# A nanobody against the sheet face of a Savagea cystatin

The site on this cystatin from Savagea poses a problem of mixed chemistry. Its strands expose aromatic and aliphatic side chains among charged and polar ones, and the adjoining loops add further charges. A binder has to cover the nonpolar surface while leaving nearby polar groups either a partner or access to water.

Target sequence, possibly one domain of the protein: MKKWIIPLFILGTMFSVLFIQNQFSVEATIKKDELRVHRYYTLLQEEKWKEALELVHVDSKDASIDKKVEALQTSPASFTRYAIQQVEHLDGAHYYFIVHVTKEEDGIQNIYEDRVFVDEKTKKLSITSTDPNIALRSGEM

Starting nanobody: EVQLVESGGGLVQTGDSLRLSCAASGSTFGILYMAWFRQAPGKQRELVARVIGAITTEYADFAKVRFTISRDTAKQTVYLQMSSLRPEDTAVYYCAVLKDKDYYWGQGTQVTVSS

The predicted pose of the binder on its target:
């Protein structure tokens, strides 16, 4: 079993300003991405299925989206609440959001955990979840 | 307990193309990224490319121009399209997955590029 210990270079004196400026830029980016995650779940709660799916990366864009919207419109499930629990960091440069989602399904409330990635270039969401029906509301199949 | 099945390696000539595939099966919830690494004889294992989430890609400098990584999330499969292969690309190519805090590795597939 190999352990990866990556030493954090605690700076030389000359670049401390650049490090602080970079941390502010990263935090601003995470905040903007968080707002996009909020928008997605708000659209789900408002049952605006097509608008919500337009924020999500879908492998087969055209046919897949229309089918998902139709399935969501006929499904008895509703999204009653959500909470962004935290941001998990990967390698310092990448991150994902942990979101807890409550769905009411056939009179029963179920809580699922979503892990939400925001693509750096397209800003589309990529979501994996404990929800067995995540494929209806995301690009996962 | 993710199982990784790699395919697509082999012996090719300089200038040829190859496509590597790696399918993840078992418990795939929590996969944070899928990646290709390579290890040439006598050298350390190095990252070639990775896909974070479904679509965000990152490449080593040597791979940026000639290699393309992609992921099919429905199949939980990652691909590495390698073009314009050179003898220095000769290595064992390993598929890797980060799930939660743990790395999972394939057995590796040999790519050999002859002059």
């Amino acid at each position: 079993m190999k352990k990866w210990i990556i030493p954090l270079f605690i700076l030389g004196t000359m670049f401390s300003v650049l490090f602080i400026q970079n941390q502010f830029s990263v935090e601003a980016t995470i905040k903007k991405d968080e707002l996009r995650v909020h928008r997605y779940y708000t659209l789900l709660q408002e049952e605006k299925w097509k608008e919500a799916l337009e924020l999500v990366h879908v492998d087969s864009k055209d046919a897949s989206i229309d089918k998902k919207v139709e399935a969501l419109q006929t499904s008895p499930a509703s999204f009653t609440r959500y909470a962004i629990q935290q941001v998990e960091h990967l390698d310092g440069a990448h991150y994902y959001f942990i979101v807890h989602v409550t769905k009411e399904e056939d009179g029963i409330q179920n809580i699922y955990e979503d892990r939400v990635f925001v693509d750096e270039k397209t800003k589309k969401l990529s979501i994996t979840s404990t929800d067995p029906n995540i494929a209806l509301r995301s690009g996962e199949m | 307990e993710v199982q990784l099945v790699e395919s697509g390696g082999g012996l090719v000539q300089t200038g040829d193309s190859l496509r590597l595939s790696c399918a993840a099966s078992g418990s795939t919830f929590g996969i944070l990224y899928m990646a290709w690494f390579r290890q040439a004889p006598g050298k350390q294992r190095e990252l070639v490319a990775r896909v974070i989430g479904a679509i965000t890609t990152e490449y080593a400098d040597f791979a940026k121009v000639r290699f393309t990584i992609s992921r099919d999330t429905a199949k939980q499969t990652v691909y590495l399209q390698m073009s314009s292969l050179r003898p220095e690309d000769t290595a064992v190519y390993y598929c890797a997955v980060l799930k939660d805090k743990d790395y999972y590795w394939g057995q590796g597939t040999q790519v050999t590029v002859s002059s």

Residues are numbered sequentially along each chain, not by an antibody convention. All structures and effects described here, whether gains, losses or ties, were computed rather than measured. Each mutant was made from the best design so far, the incumbent, and compared with it.

## CDR2 and the surface around target F117

The first mutant carried T56→S in CDR2, where threonine formed a hydrogen bond with target D119. Predicted affinity fell sharply, and the complex could not be modelled with confidence. Serine keeps the hydroxyl, so the missing methyl group may have supplied packing or helped orient that bond.

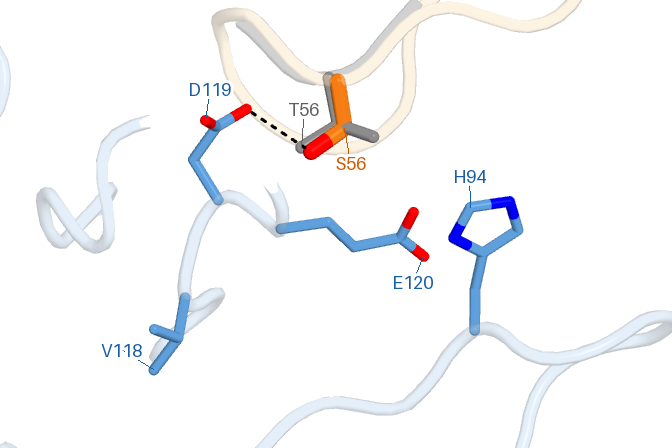
T56→S beside target H94, D119 and E120, with the old side chain in gray, the new one in orange and target residues in blue. In every panel, a dashed line is a polar contact in that particular model; only those that persist from model to model count as bonds in the text.

G53→R replaced a CDR2 glycine that only grazed target F117 and S126. The predicted effect was strongly negative. No reliable binding arrangement emerged, perhaps because there was little room for a side chain or because the loop needed glycine's backbone freedom.

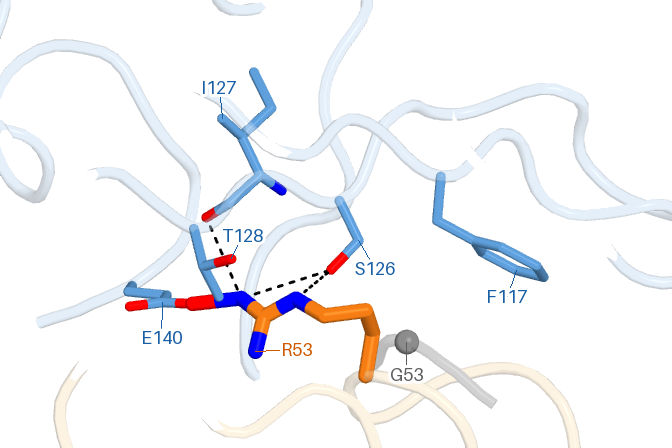
G53→R with target F117, S126, T128 and E140.

I52→T altered an isoleucine that rested against the rings of target H94 and F117. It was computed to be highly unfavorable, leaving the nanobody's placement uncertain. Threonine keeps the branched shape but is smaller and more polar, and it probably covered those rings poorly.

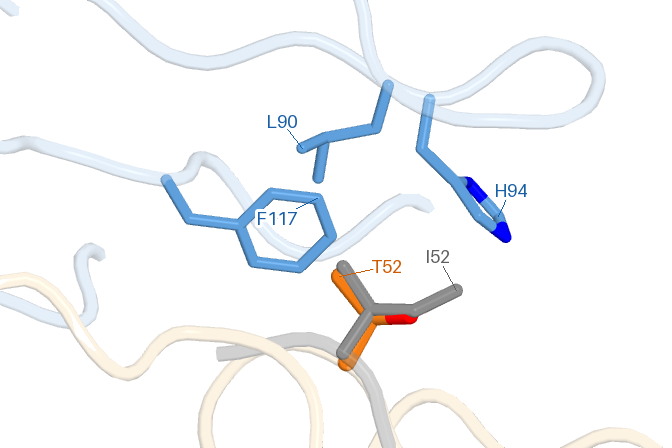
I52→T with target L90, H94 and F117.

I52→K put a long, charged side chain at the same contact with target H94 and F117. This mutant was predicted to bind far more weakly and also lacked a dependable model. Together, the two replacements suggested a need for compact nonpolar bulk here. The starting design remained the incumbent.

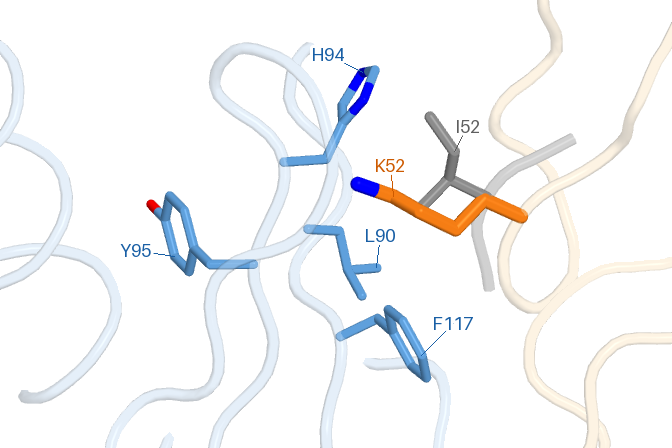
I52→K with target L90, H94, Y95 and F117.

## CDR1 and CDR2 across the sheet

L32→M changed a CDR1 leucine that lay against target L90 and Y96. Predicted affinity rose, and this mutant became the incumbent. Methionine kept both contacts and also reached target R115 and M141, probably because its flexible, unbranched chain could extend farther along the sheet. Elsewhere, binder A54 gained packing with target H57, binder Q76 a hydrogen bond to the backbone of target M141, and binder K101 a salt bridge with target E88.

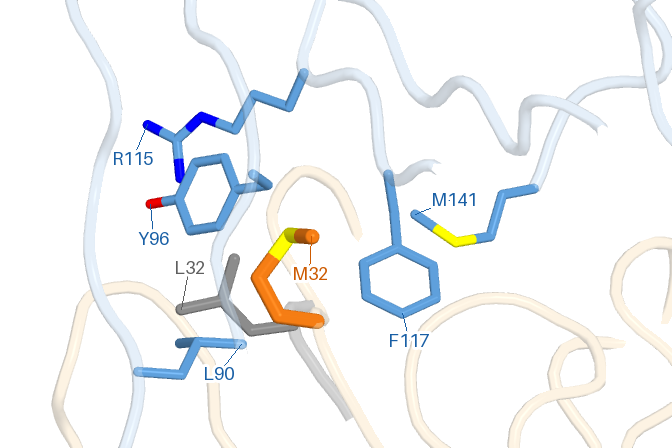
L32→M with target L90, Y96, R115 and M141.

Next came T56→Y. In the new incumbent, this threonine contacted target F117 and E120 and hydrogen-bonded to target D119, including through the backbone. The predicted effect was neutral, and the replacement was not kept. Tyrosine spread over target H94, F117, D119, E120 and K121 and formed a hydrogen bond with E120. Binder R50 gained a hydrogen bond to target H94, while binder I55 lost contact with target D119. The broader coverage may simply have offset the lost D119 interactions.

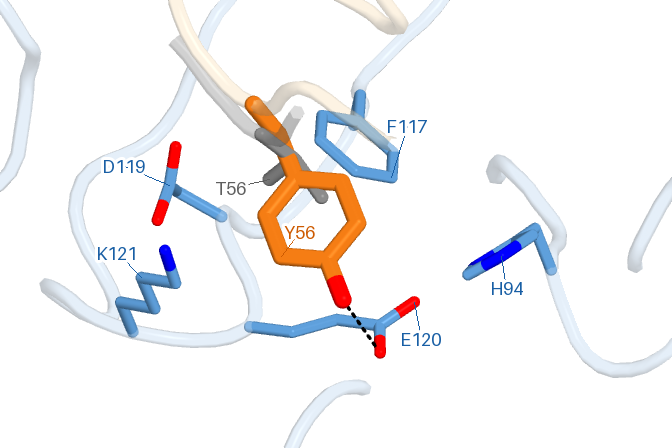
T56→Y with target H94, F117, D119, E120 and K121.

One mutant combined G30→Q, G53→Y and I55→E. Binder G30 had lightly touched target R115 and T128, and binder G53 had brushed target F117, S126 and M141. The isoleucine had packed against target H57 and D119. The combination was computed to be very unfavorable and gave no trustworthy complex. Crowding at either glycine or a new acid near target D119 could have been responsible, but the effects could not be separated.

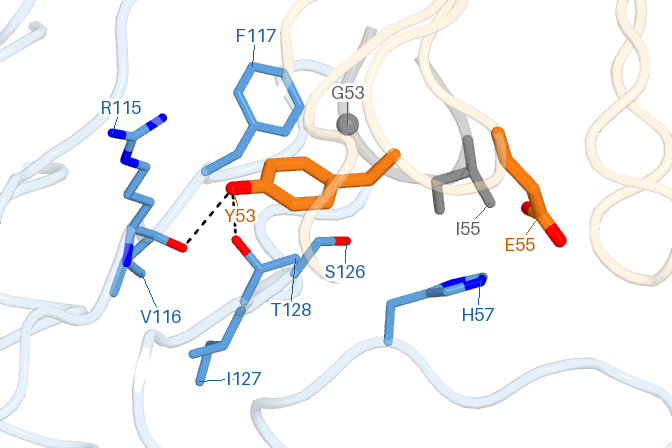
G53→Y and I55→E with target H57, R115, F117, S126 and T128.

Another joined F29→I, T56→S and Y103→N. The phenylalanine had covered target E113, R115, T128, S129 and T130, the threonine had bonded to target D119, and the CDR3 tyrosine had just reached target D91. Predicted affinity dropped steeply, with no well-defined binding geometry. T56→S had been damaging alone in the starting design and may have been enough here, so little could be inferred about the other two.

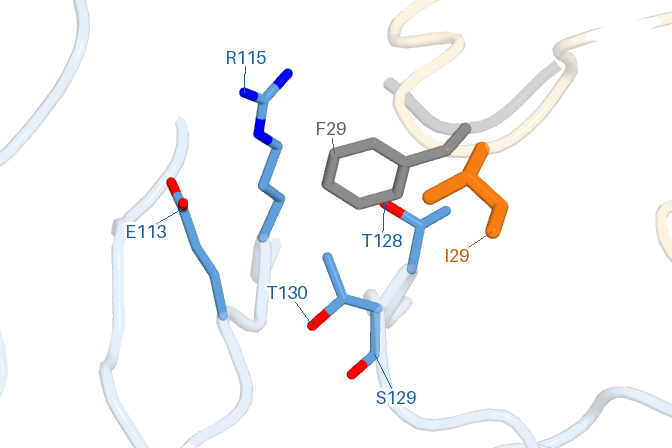
F29→I with target E113, R115, T128, S129 and T130.

E58→I replaced a CDR2 glutamate that both touched target H94 and hydrogen-bonded to it. The mutant was predicted to bind more weakly. Isoleucine preserved the packing but could not make the bond, which suggested that this histidine was better served by a polar partner. Binder T73, in the framework, also lost its hydrogen bond to the backbone of target E140.

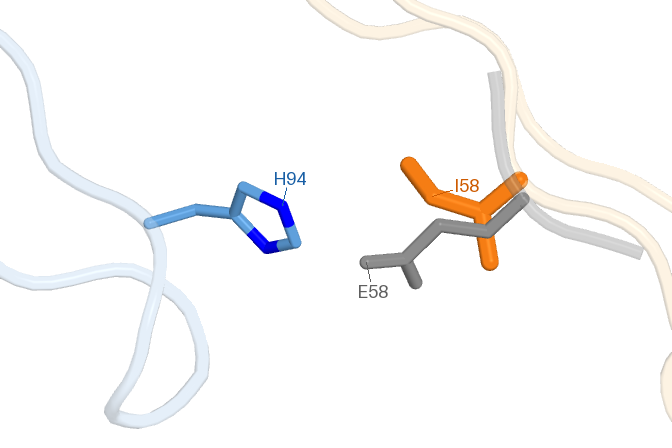
E58→I with target H94.

## CDR3 and the charged edges of the site

T56→Y was then combined with K99→Q and K101→R. The threonine still engaged target F117, D119 and E120. In CDR3, K99 had no persistent target contact, and K101 formed a salt bridge with target E88. The predicted effect was positive, and all three replacements joined M32 in the incumbent.

The tyrosine made the same broad contacts as before, the glutamine stayed free of the target, and the arginine kept the salt bridge. Binder Y33 gained packing and a hydrogen bond with target D91, although binder F29, M32 and I55 each lost a contact and binder E58 came near the like charge of target E120. Since T56→Y alone had been neutral, one or both CDR3 replacements probably contributed, possibly in concert with it. Their own contacts did not explain the gain.

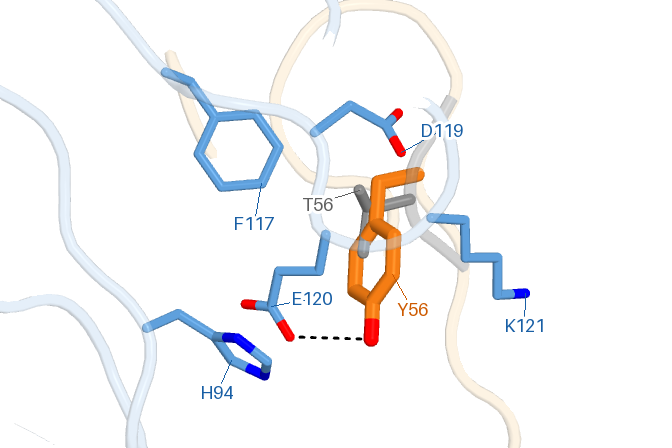
T56→Y among target H94, F117, D119, E120 and K121.

The next mutant carried I31→L, Y33→S and D100→R. The isoleucine had marginal contact with target M141, the tyrosine engaged target D91, and the aspartate formed a salt bridge with target R115. This set was computed to be strongly unfavorable. Leucine only skimmed target T128, serine found no steady partner, and arginine placed a positive charge beside target R115. Binder R101 also lost its salt bridge with target E88. Charge repulsion and the loss of aromatic packing were both plausible causes, but neither was isolated.

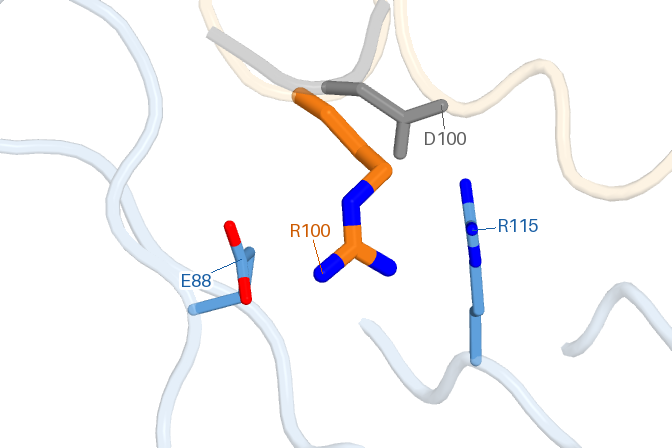
D100→R with target E88 and R115.

## The loops bordering the sheet

Y56→R exchanged the tyrosine that spanned target H94, F117, D119, E120 and K121. Predicted affinity fell greatly, and no convincing placement was found. The two nearby target acids were evidently not enough to make arginine suitable. Along with the serine result, this suggested that the position needed the uncharged packing surface that threonine or tyrosine could offer.

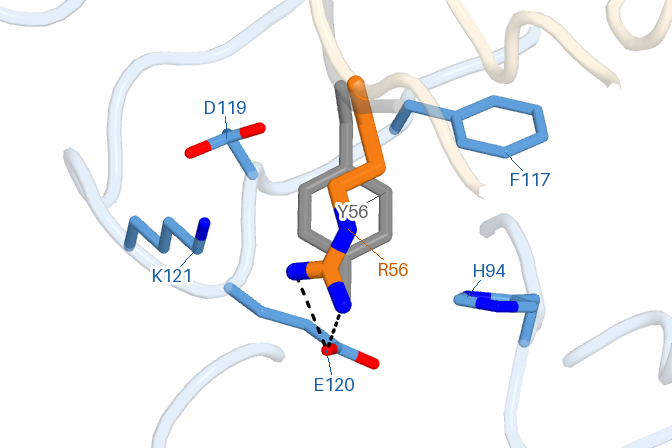
Y56→R with target H94, F117, D119, E120 and K121.

F29→N removed the CDR1 ring that lay across target E113, R115, S129 and T130. The predicted effect was negative. Asparagine made only glancing contact with target S129 and T130, and binder Y103 lost its packing against target D91. A short amide probably could not replace the broad surface that the ring presented to these polar side chains.

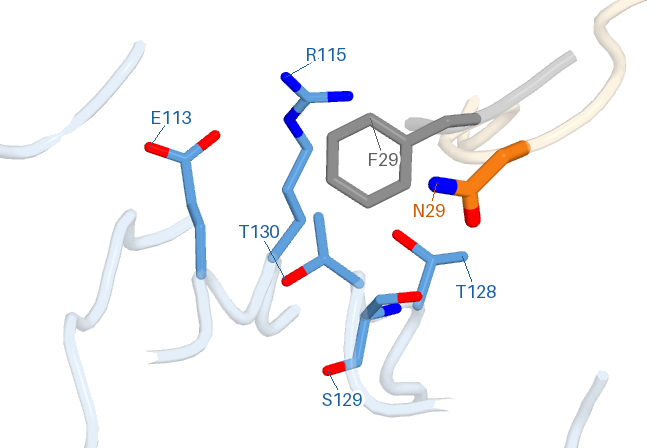
F29→N with target E113, R115, T128, S129 and T130.

I55→F enlarged a CDR2 residue that sat against target H57. The mutant was predicted to bind more weakly. Despite its size, phenylalanine scarcely reached target H57 and D119. Binder A54 also lost its packing with target H57, as did binder R101 with target E88. The ring may have fitted poorly and shifted the loop tip.

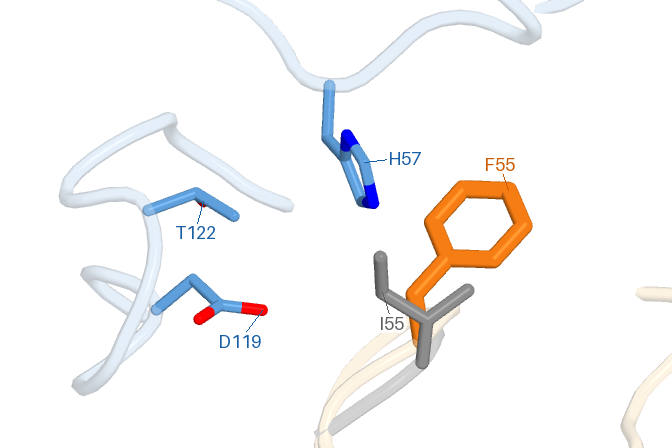
I55→F with target H57, D119 and T122.

## The patches around target L90 and F117

L98→W changed a CDR3 leucine in contact with target L90 and D91. It was computed to be favorable and was carried into the incumbent. Tryptophan touched the same two residues, perhaps covering them more fully, and binder G30 gained a backbone hydrogen bond to target R115. The gain came despite the loss of the salt bridges from binder R50 to target D91 and from binder D100 to target R115, as well as the hydrogen bond from binder Y33 to target D91.

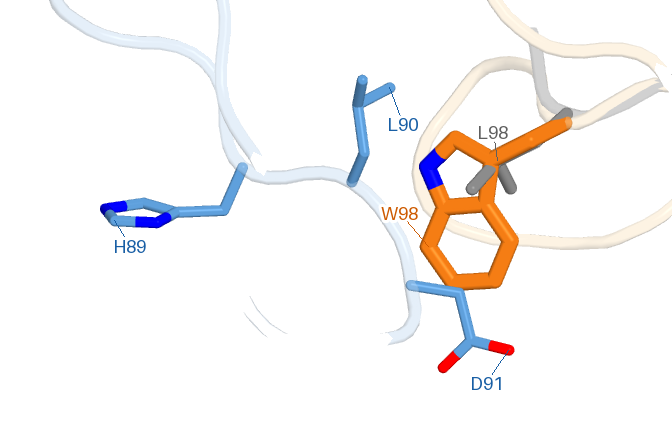
L98→W with target H89, L90 and D91.

G53→T, Y56→I and T57→S were made together in CDR2. The glycine had lain at the edge of target F117, S126 and M141, the tyrosine had covered target H94, F117 and D119 through K121, and the threonine had grazed target K121. Predicted affinity fell by a wide margin, and the contacts could not be assigned reliably. Adding a side chain at position 53 or removing the ring at 56 might each have contributed.

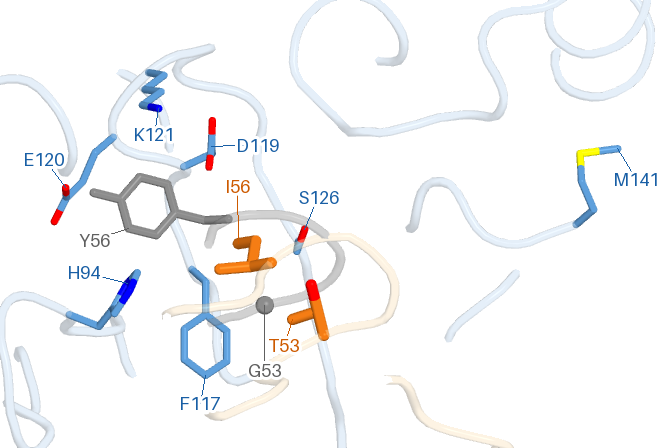
Y56→I and G53→T with target H94, F117, D119, E120, K121 and S126.

## The interface as a whole

The best design carried L32→M, T56→Y, L98→W, K99→Q and K101→R. It was predicted to bind far more tightly than the starting nanobody, and its interface was modelled with confidence.

Final nanobody: EVQLVESGGGLVQTGDSLRLSCAASGSTFGIMYMAWFRQAPGKQRELVARVIGAIYTEYADFAKVRFTISRDTAKQTVYLQMSSLRPEDTAVYYCAVWQDRDYYWGQGTQVTVSS

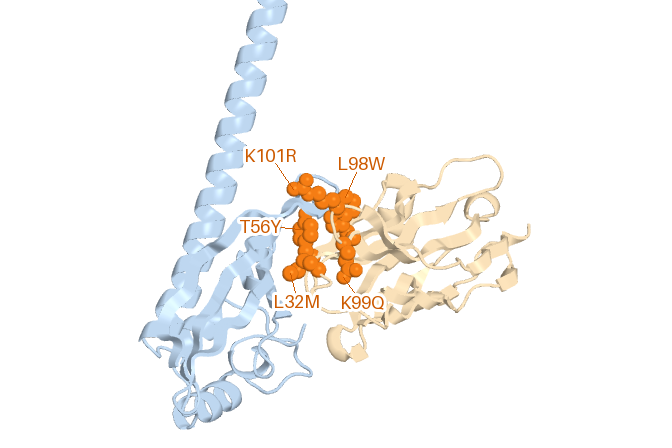
The final complex, with the target in pale blue, the binder in pale orange and side chains that differ from the start as orange spheres.

The predictions favored well-fitted nonpolar and aromatic coverage of the sheet. On the binder, that meant phenylalanine at 29 over target R115, S129 and T130, flexible methionine at 32 over target Y96, isoleucine at 52 against target H94 and F117, and tryptophan at 98 against target L90 and D91. They also favored isoleucine at 55 beside target H57 and a hydrogen-bonding glutamate at 58 for target H94. Binder position 56 accepted threonine or tyrosine, each of which combined packing with a hydrogen bond.

CDR2 was especially sensitive. The predictions argued against polar or charged replacements at binder position 52, serine or arginine at 56, phenylalanine at 55 and a purely nonpolar side chain at 58. They favored keeping glycine at 53, although only arginine was tested there alone. Outside that loop, they argued against a small polar residue at 29 and, less certainly, against a positive charge facing target R115.